# Editing a nanobody against a bacterial DUF4387 protein

The target is a bacterial DUF4387 domain-containing protein, and the sequence used here may be one domain of it. Its site combines hydrophobic side chains on helices with neighbouring loops and strands. The binder is a 117-residue nanobody.

Target sequence: MKKVYLKDIAKVLRSKNSGPFEMTLDIIFKNKEDYEKIKGLGIINEDLISRIYNIDREKIITFVYFDAANAIKITIPRLRPQGTVGETDMHAAQQHIPLMFVEVPWE

Starting design: EVQLVESGGGLVQPGRSLTLSCAASGSTLINYLVGWYRQAPGKQRELVAAILGDSTVYADSVKGRFTISRDNAKNSIYLQMNSLRPEDTALYYCARSGRVLSVNLYWGQGTQVTVSS

This is the structural model for those sequences.
Amino acid sequence: MKKVYLKDIAKVLRSKNSGPFEMTLDIIFKNKEDYEKIKGLGIINEDLISRIYNIDREKIITFVYFDAANAIKITIPRLRPQGTVGETDMHAAQQHIPLMFVEVPWE
Amino acid sequence: EVQLVESGGGLVQPGRSLTLSCAASGSTLINYLVGWYRQAPGKQRELVAAILGDSTVYADSVKGRFTISRDNAKNSIYLQMNSLRPEDTALYYCARSGRVLSVNLYWGQGTQVTVSS
């Protein structure tokens, strides 16, 4: 049984601002088989997001497995609102990097 | 608390190479997500490359030209930058995650790379 990183099986893994106070994370899989396998493993869940992003579980705005799109979509509040202090921290499109290195048992 | 010190920046002509170094003290880089980030004037800080164990990720703009590496014995990471372009001009930062996987980062103070004729 091998372990791989999430970045190596996802078709799309990204983050972006979804408003002045929110950030969206998208994980889209190459096909339904991969998506259903990830969904069945249950490794990508609210507890994982809470740990990586240092937020309480109840602060997660949305966490959805979208079967029709073979995707997981997550919306969380931004820890520091973009644009209020200018560009004092990282680009919002880089907040997905820790998710890329999540290990998944994979055959 | 981990302390990170970058070095190796400078002024170089387009097409030339530089190697950046980041030495860590006070804590280990082993088993943490570690990377190089850069910030050009007027722009937000962006990922250049990251490494965890033997696995790496690169920004599209540097893929094939830049290589991140790790020397665990020296508690250091490196960035080999080949075929430098003017758009690579930036302040380059080393960063390590607070936990193995976390958005919270410890930052170095940065080293300047300037690519100009």
């Amino acid at each position: 049984m091998k372990k791989v990183y999430l970045k190596d099986i996802a078709k799309v893994l990204r983050s972006k601002n979804s408003g002045p106070f929110e950030m969206t994370l998208d994980i889209i899989f190459k096909n339904k088989e991969d998506y259903e396998k990830i969904k069945g493993l249950g490794i990508i869940n609210e507890d994982l997001i809470s740990r990586i992003y240092n937020i309480d579980r109840e602060k997660i705005i949305t966490f959805v497995y979208f079967d029709a799109a073979n995707a997981i979509k997550i919306t969380i509040p931004r820890l520091r609102p973009q644009g209020t202090v200018g560009e004092t921290d990282m680009h919002a499109a880089q907040q997905h990097i820790p998710l890329m290195f999540v290990e998944v048992p994979w055959e | 608390e981990v302390q990170l010190v970058e070095s190796g920046g400078g002024l170089v002509q387009p097409g030339r190479s530089l190697t950046l170094s980041c030495a860590a003290s006070g804590s280990t880089l082993i088993n943490y997500l570690v990377g190089w980030y850069r910030q050009a004037p007027g722009k937000q800080r962006e990922l250049v490359a990251a490494i965890l164990g033997d696995s790496t990720v690169y920004a599209d703009s540097v893929k094939g030209r830049f290589t991140i590496s790790r020397d665990n014995a020296k508690n250091s990471i490196y960035l080999q930058m080949n075929s430098l372009r003017p758009e690579d001009t930036a302040l380059y930062y080393c960063a390590r995650s607070g936990r193995v996987l976390s958005v919270n980062l410890y930052w170095g103070q940065g080293t300047q790379v300037t690519v100009s004729s």

All structures and outcomes here come from computation, and no affinity is measured. Numbering runs sequentially along each chain, with no antibody scheme.

In the starting model, binder Leu33, Leu52, Val57 and Leu101 gather around target Phe101. Binder Val103, in CDR3, rests against target Tyr53, Leu79 and Pro98, while the nanobody framework covers target Met90. Each step edits the running best, initially the starting design.

## Step 1: Ala50→Val and Thr56→Asn

With Ala50→Val and Thr56→Asn in CDR2, the nanobody is predicted to bind about as tightly as the running best. Valine sits against target Phe101, which alanine only grazes, but asparagine loses threonine's backbone hydrogen bond to target Lys7. Binder Trp107 also leaves target Met90. Gain and losses may cancel, and neither edit is kept.

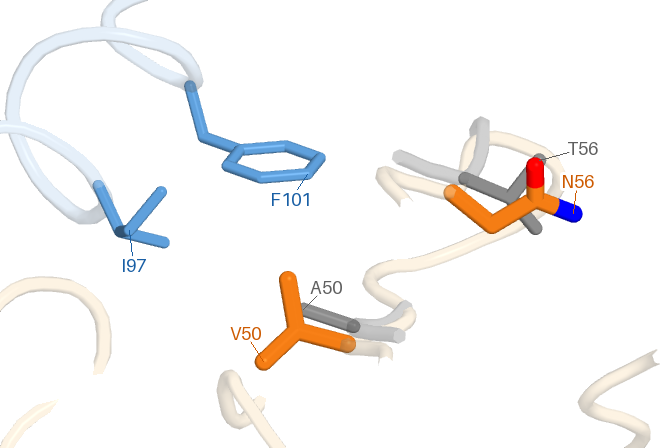
Ala50→Val and Thr56→Asn near target Ile97 and Phe101, with old side chains gray, new ones orange and target residues blue. These views use one predicted model apiece and draw its polar contacts as dashes; the text goes by what most predictions agree on, which may be fewer bonds.

## Step 2: Ser55→Phe and Ser102→Arg

The variant with Ser55→Phe and Ser102→Arg is computed to be strongly affinity-lowering. Beforehand, Ser55 in CDR2 lies against target Tyr5 and hydrogen-bonds to target Lys7, while Ser102 in CDR3 skims target Ile52 and Pro98. The variant cannot be placed reliably. Either large side chain might crowd the interface, and both are dropped.

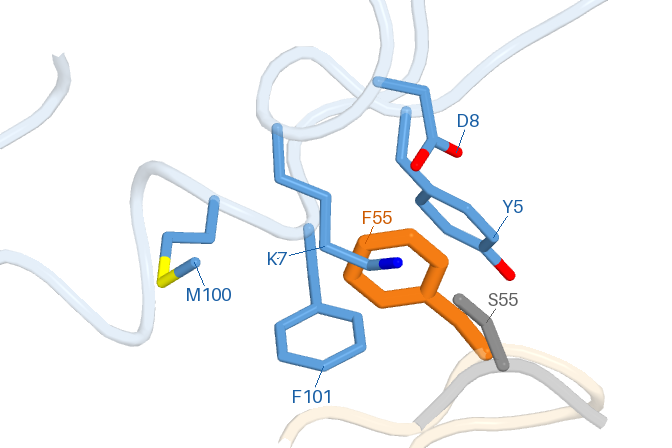
Ser55→Phe laid onto the earlier pose, near target Tyr5, Lys7 and Phe101.

## Step 3: Ser55→Glu and Val103→Trp

There is reason to expect that Ser55→Glu with Val103→Trp makes binding much weaker. Binder Val103 shares a backbone hydrogen bond with target Ile52 and fits against target Tyr53, Leu79 and Pro98. Tryptophan may overfill that space, and glutamate adds length and charge at binder position 55. No dependable pose emerges to test either idea, and the running best stands.

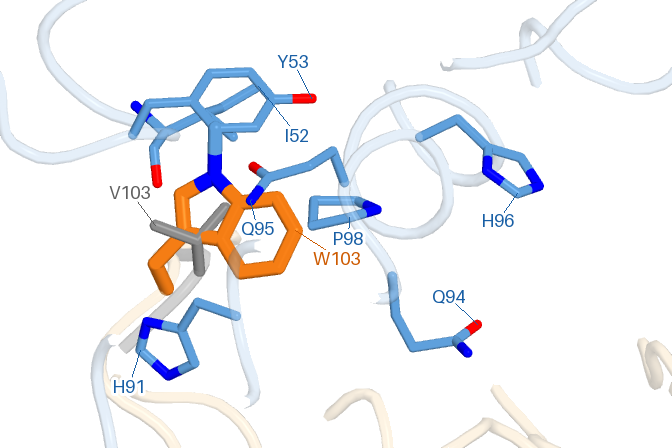
Val103→Trp near target Ile52, Tyr53, Gln95 and Pro98.

## Step 4: Leu101→Asp and Ser102→Phe

Predicted engagement of the target wanes sharply with Leu101→Asp and Ser102→Phe. Binder Leu101 covers target Pro98, Phe101 and Val102, a nonpolar patch where burying a carboxylate should be costly. Phenylalanine also adds bulk next door. The variant's placement is uncertain, so the cause stays open, and both edits are discarded.

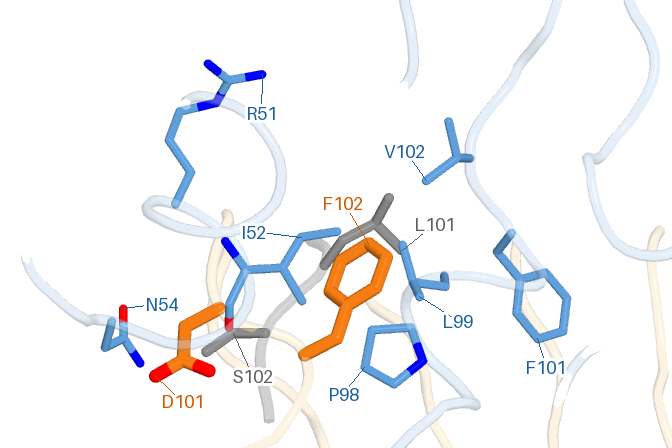
Leu101→Asp and Ser102→Phe laid onto the earlier pose, near target Ile52, Pro98 and Phe101.

## Step 5: Ser55→Met

The Ser55→Met variant shows greatly reduced binding in the model. Methionine cannot readily replace serine's hydroxyl and needs more room beside target Tyr5 and Lys7. No trustworthy complex results. This lone edit suggests that larger side chains fit poorly here, consistent with the phenylalanine and glutamate variants. It is not kept.

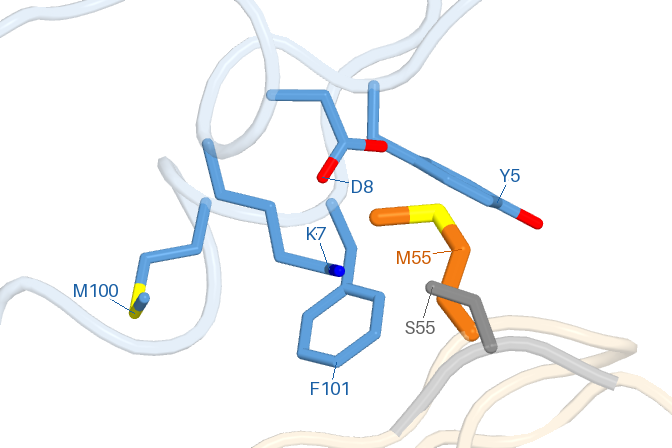
Ser55→Met laid onto the earlier pose, near target Tyr5, Lys7 and Asp8.

## Step 6: Val103→Arg

Were the binder to take on Val103→Arg, the predicted result would be a large loss of binding. A long, charged side chain replaces a compact one nestled against target Tyr53, Leu79 and Pro98. The model finds no convincing arrangement, plausibly because this hydrophobic recess cannot accommodate arginine. Valine stays.

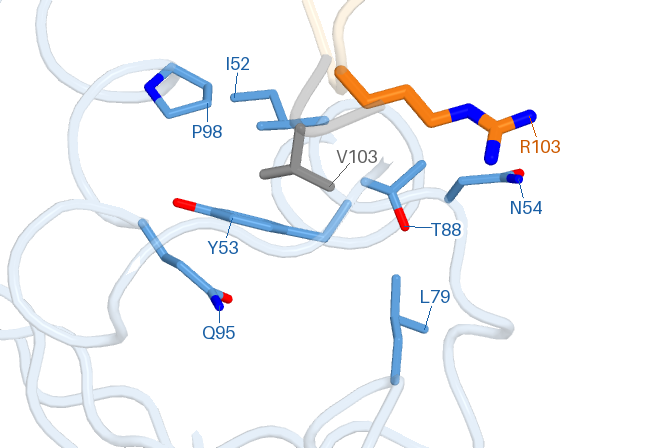
Val103→Arg near target Tyr53, Leu79 and Pro98.

## Step 7: Ser102→Val

Here the edit is Ser102→Val, and the result is a far looser predicted binder than the running best. Serine makes only glancing contact with target Ile52 and Pro98, and the variant has no reliable pose, so contacts do not explain the loss. CDR3 may need a small polar residue here to hold its shape. The edit is dropped.

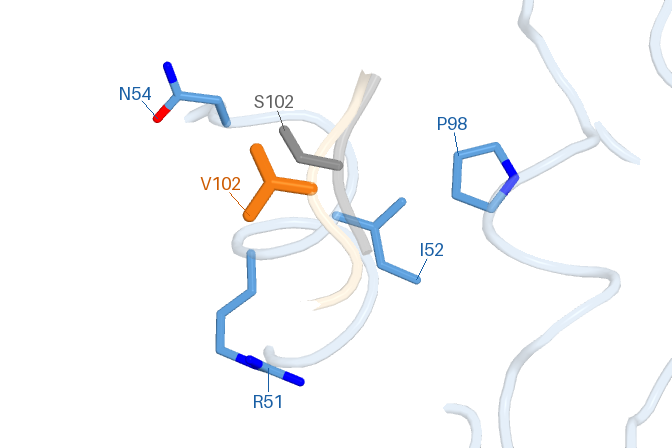
Ser102→Val near target Ile52, Asn54 and Pro98.

## Step 8: Arg99→Asp and Leu101→Tyr

The pairing of Arg99→Asp and Leu101→Tyr is classed as affinity-lowering in the prediction. In CDR3, aspartate gives up arginine's hydrogen bond to the backbone of target Arg51. Tyrosine keeps target Phe101 and Val102 but trades target Pro98 for Ile52. A new backbone hydrogen bond from binder Leu52 to target Tyr5 apparently cannot compensate, and the pair is set aside.

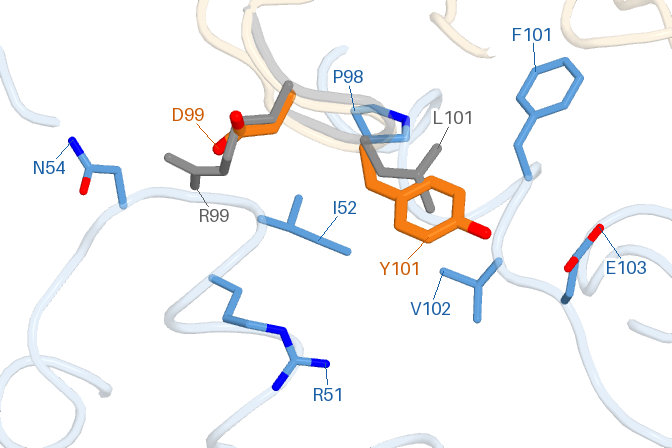
Arg99→Asp and Leu101→Tyr near target Arg51, Ile52 and Phe101.

## Step 9: Leu52→Val

Leu52→Val is expected to make binding weaker. This CDR2 residue stays against target Phe101 and adds target Tyr5, so local contacts do not explain the decline. Elsewhere, binder Arg99 loses its bond to target Arg51 and binder Trp107 leaves target Met90, suggesting that the nanobody sits differently. The edit is not kept.

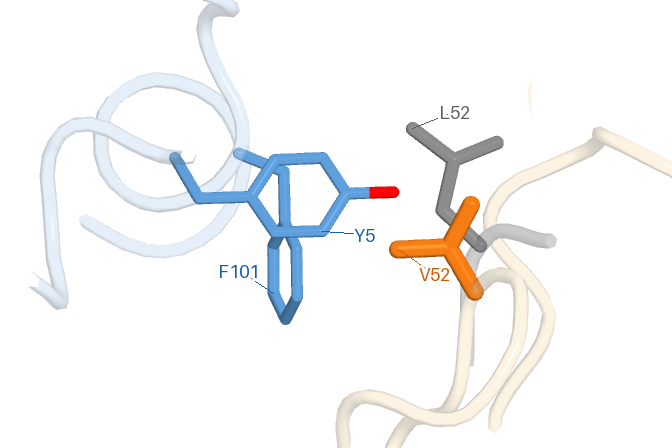
Leu52→Val near target Tyr5 and Phe101.

## Step 10: Arg99→Ala and Val103→Leu

Modelled engagement wanes with Arg99→Ala and Val103→Leu. Alanine loses the bond to the backbone of target Arg51. Leucine retains valine's packing partners and reaches target Gln95, but the backbone pairing with target Ile52 disappears. Either missing hydrogen bond could outweigh the added packing, and neither edit carries forward.

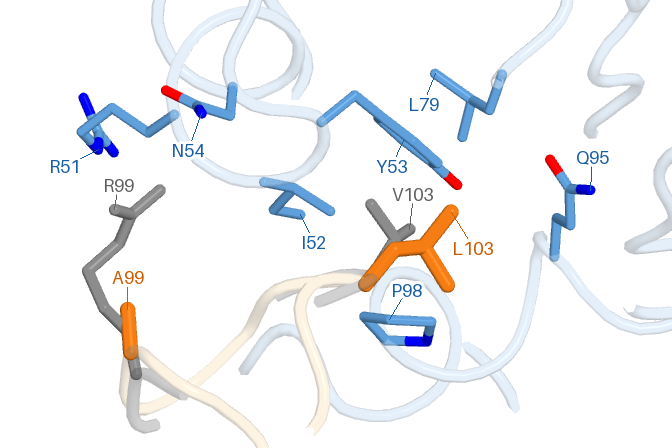
Arg99→Ala and Val103→Leu near target Arg51, Ile52, Tyr53 and Gln95.

## Step 11: Leu52→Val and Ser102→Lys

The variant carrying Leu52→Val and Ser102→Lys shows sharply reduced predicted binding. Its position on the target is unresolved, so the fate of the contact with target Phe101 is unknown. Leu52→Val alone costs less, which points to lysine as an added burden, in line with other replacements of binder Ser102. Both are dropped.

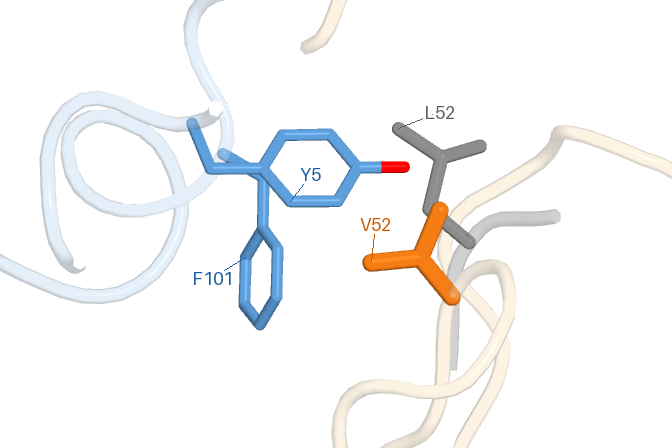
Leu52→Val beside target Tyr5 and Phe101.

## Step 12: Ser55→Gly

When the binder takes on Ser55→Gly, the computed result is an improvement in binding. Glycine gives up the hydrogen bond to target Lys7 and only brushes target Tyr5 and Phe101, but binder Leu52 gains a backbone hydrogen bond to target Tyr5. Removing the side chain may let CDR2 turn more easily, which fits the losses with larger residues. This becomes the running best.

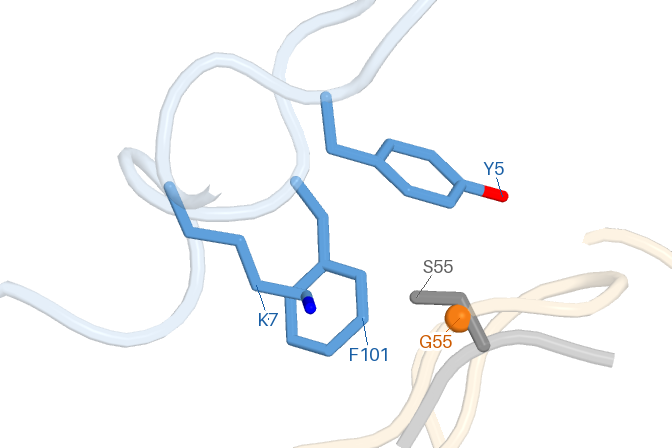
Ser55→Gly near target Tyr5, Lys7 and Phe101.

## Step 13: Arg99→Lys and Leu101→Arg

Arg99→Lys and Leu101→Arg together give a much looser predicted binder than the running best. Binder Arg99 now only skims target Arg51 and Asn54, and lysine makes no lasting contact. The new Arg101 meets target Pro98, Phe101 and Val102 just as leucine does. The likely cost is charge against a nonpolar patch, though the edits are not separated. Neither is kept.

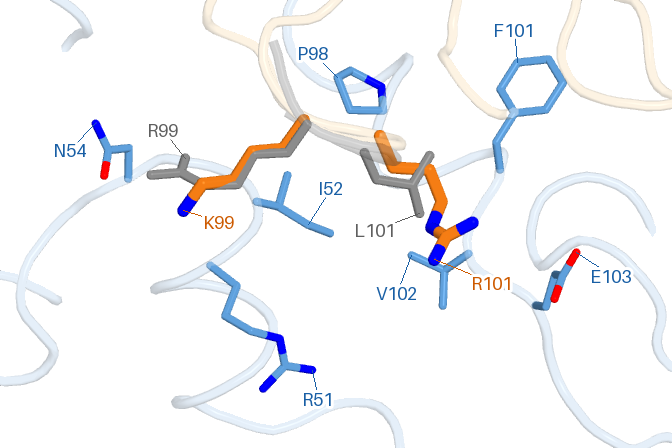
Arg99→Lys and Leu101→Arg near target Arg51, Pro98, Phe101 and Val102.

## Step 14: Val103→Pro and Leu105→Ala

The prediction marks Val103→Pro with Leu105→Ala as affinity-lowering. Proline, which has no backbone amide hydrogen, loses the bond to target Ile52. It touches target Ile52 and Tyr53 but gives up Leu79 and Pro98. Further along CDR3, alanine loses leucine's backbone pairing with target Gln82. Binder Arg99 and Leu101 gain contacts with target Ile52, seemingly too little to compensate. The running best stands.

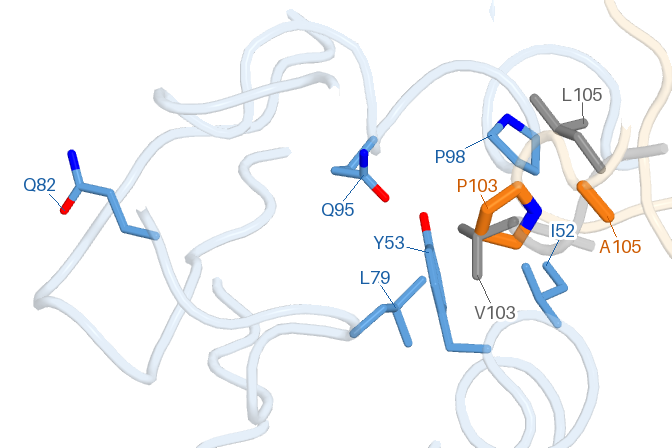
Val103→Pro and Leu105→Ala near target Ile52, Tyr53 and Gln82.

## Step 15: Leu52→Tyr and Val103→Ile

There is reason to expect stronger binding from Leu52→Tyr with Val103→Ile. Tyrosine keeps leucine's contacts and adds packing against target Tyr5, to which binder Asp54 now hydrogen-bonds. Isoleucine reaches target Gln95, as leucine does in step 10, while preserving the backbone bond to target Ile52. Either edit may supply the gain, and both enter the running best.

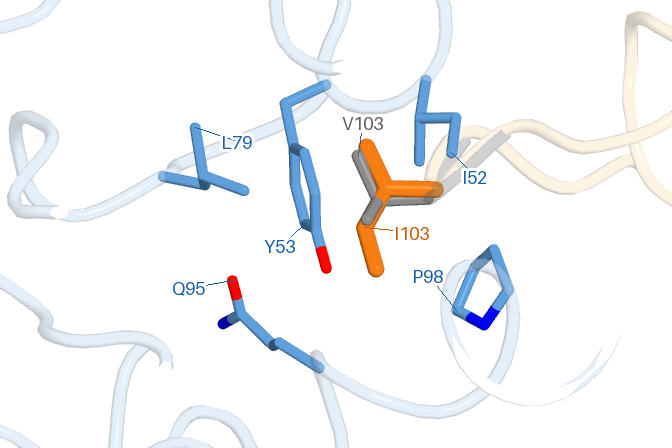
Val103→Ile near target Ile52, Tyr53, Leu79, Gln95 and Pro98.

## Step 16: Gly53→Trp

Computed engagement falls steeply with Gly53→Trp. This CDR2 glycine lies at the edge of contact with target Tyr5, and the variant yields no credible pose. A bulky indole may crowd the target or distort the loop. The edit is discarded.

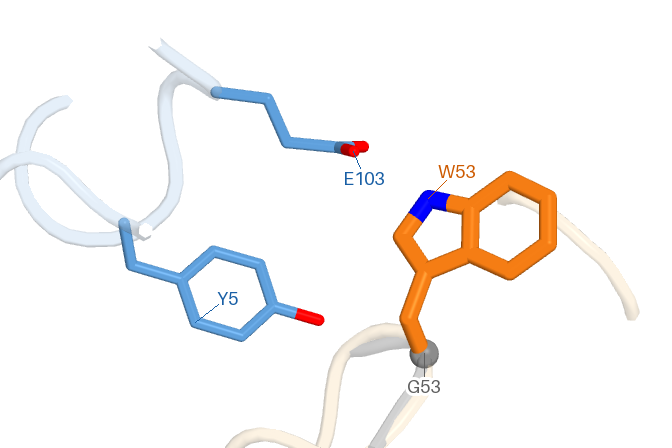
Gly53→Trp laid onto the earlier pose, near target Tyr5 and Glu103.

## Step 17: Tyr52→Arg and Gly53→Asn

The variant with Tyr52→Arg and Gly53→Asn shows improved predicted binding. Arginine keeps the backbone bond to target Tyr5, lies along target Phe101, hydrogen-bonds to that residue's backbone and forms a salt bridge with target Glu103. Asparagine merely grazes target Tyr5. Tyrosine's packing and binder Asp54's bonds to target Tyr5 are lost, as is binder Gln44's contact with target Met90. Arginine, with a partner for its charge, looks the likelier contributor, but is not tested alone. Both edits carry forward.

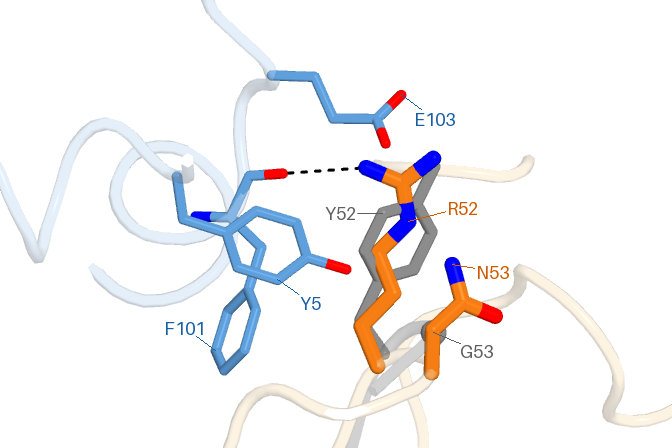
Tyr52→Arg and Gly53→Asn near target Tyr5, Phe101 and Glu103.

## Step 18: Arg52→Ile and Thr56→Ile

Were the binder to adopt Arg52→Ile and Thr56→Ile, a loss of binding would be expected. Binder Ile52 still meets target Tyr5 and Phe101 but lacks the salt bridge to target Glu103 and the bond to the Phe101 backbone. Binder Ile56 loses the backbone bond to target Lys7. New contacts from binder Gln44, Asp54 and Gly55 do not appear to repay these polar losses. Neither edit is kept.

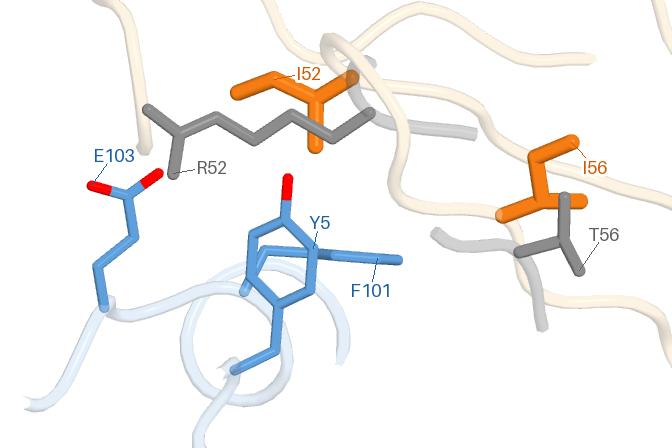
Arg52→Ile and Thr56→Ile near target Tyr5, Phe101 and Glu103.

## Step 19: Ser102→Phe and Leu105→Thr

With Ser102→Phe and Leu105→Thr, the nanobody is predicted to bind far more loosely than the running best. Unlike the peripheral serine, phenylalanine presses against target Tyr53, Leu79 and Pro98, the usual partners of binder Ile103. Threonine brushes target Gly86, while leucine here has no stable contact. Binder Leu33 loses target Ile97 and Pro98, and binder Arg99 its bond to target Arg51, suggesting displaced loops. Both edits are dropped.

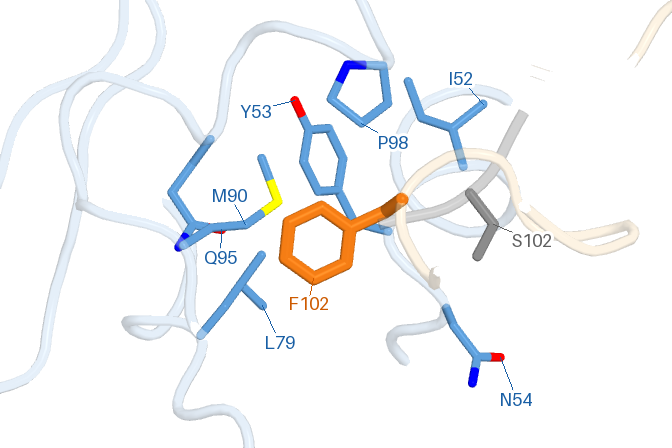
Ser102→Phe near target Tyr53, Leu79 and Pro98.

## The resulting design

The overall best is the step 17 design, which differs from the start by Leu52→Arg, Gly53→Asn, Ser55→Gly and Val103→Ile. It is predicted to bind far better than the start, with a confidently modelled interface.

Final design: EVQLVESGGGLVQPGRSLTLSCAASGSTLINYLVGWYRQAPGKQRELVAAIRNDGTVYADSVKGRFTISRDNAKNSIYLQMNSLRPEDTALYYCARSGRVLSINLYWGQGTQVTVSS

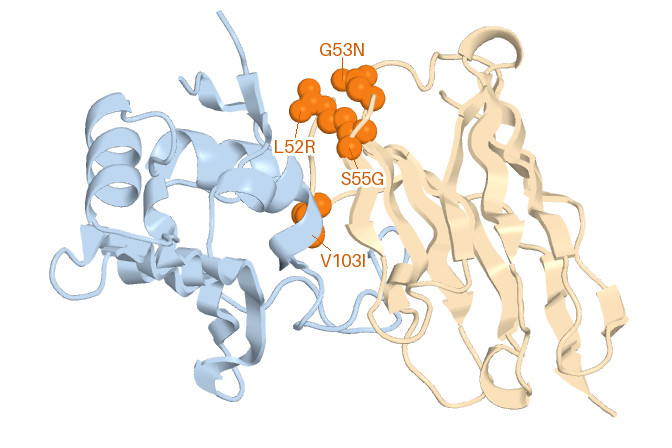
The whole final complex, with the target pale blue, the binder pale orange and side chains that differ from the start as orange spheres.

## What this target wants from a binder

The predictions favor hydrophobic cover over target Ile97, Pro98 and Phe101, supplied by binder Leu33, Val57 and Leu101. Binder position 103 suits a branched aliphatic residue, isoleucine in the best design, that fits against target Tyr53 and Leu79 while keeping the backbone bond to target Ile52. Framework residues Tyr37, Arg45, Leu47 and Trp107 extend the interface along the target loop around Met90, though none is varied.

Around this core, the models favor binder Arg52 facing target Glu103, with binder Thr56 and Arg99 hydrogen-bonding to target Lys7 and Arg51. They prefer glycine at binder position 55 and serine at 102, although neither makes much contact. On the binder, they argue against larger residues at those two positions, tryptophan at 53, and charge at 101 or 103.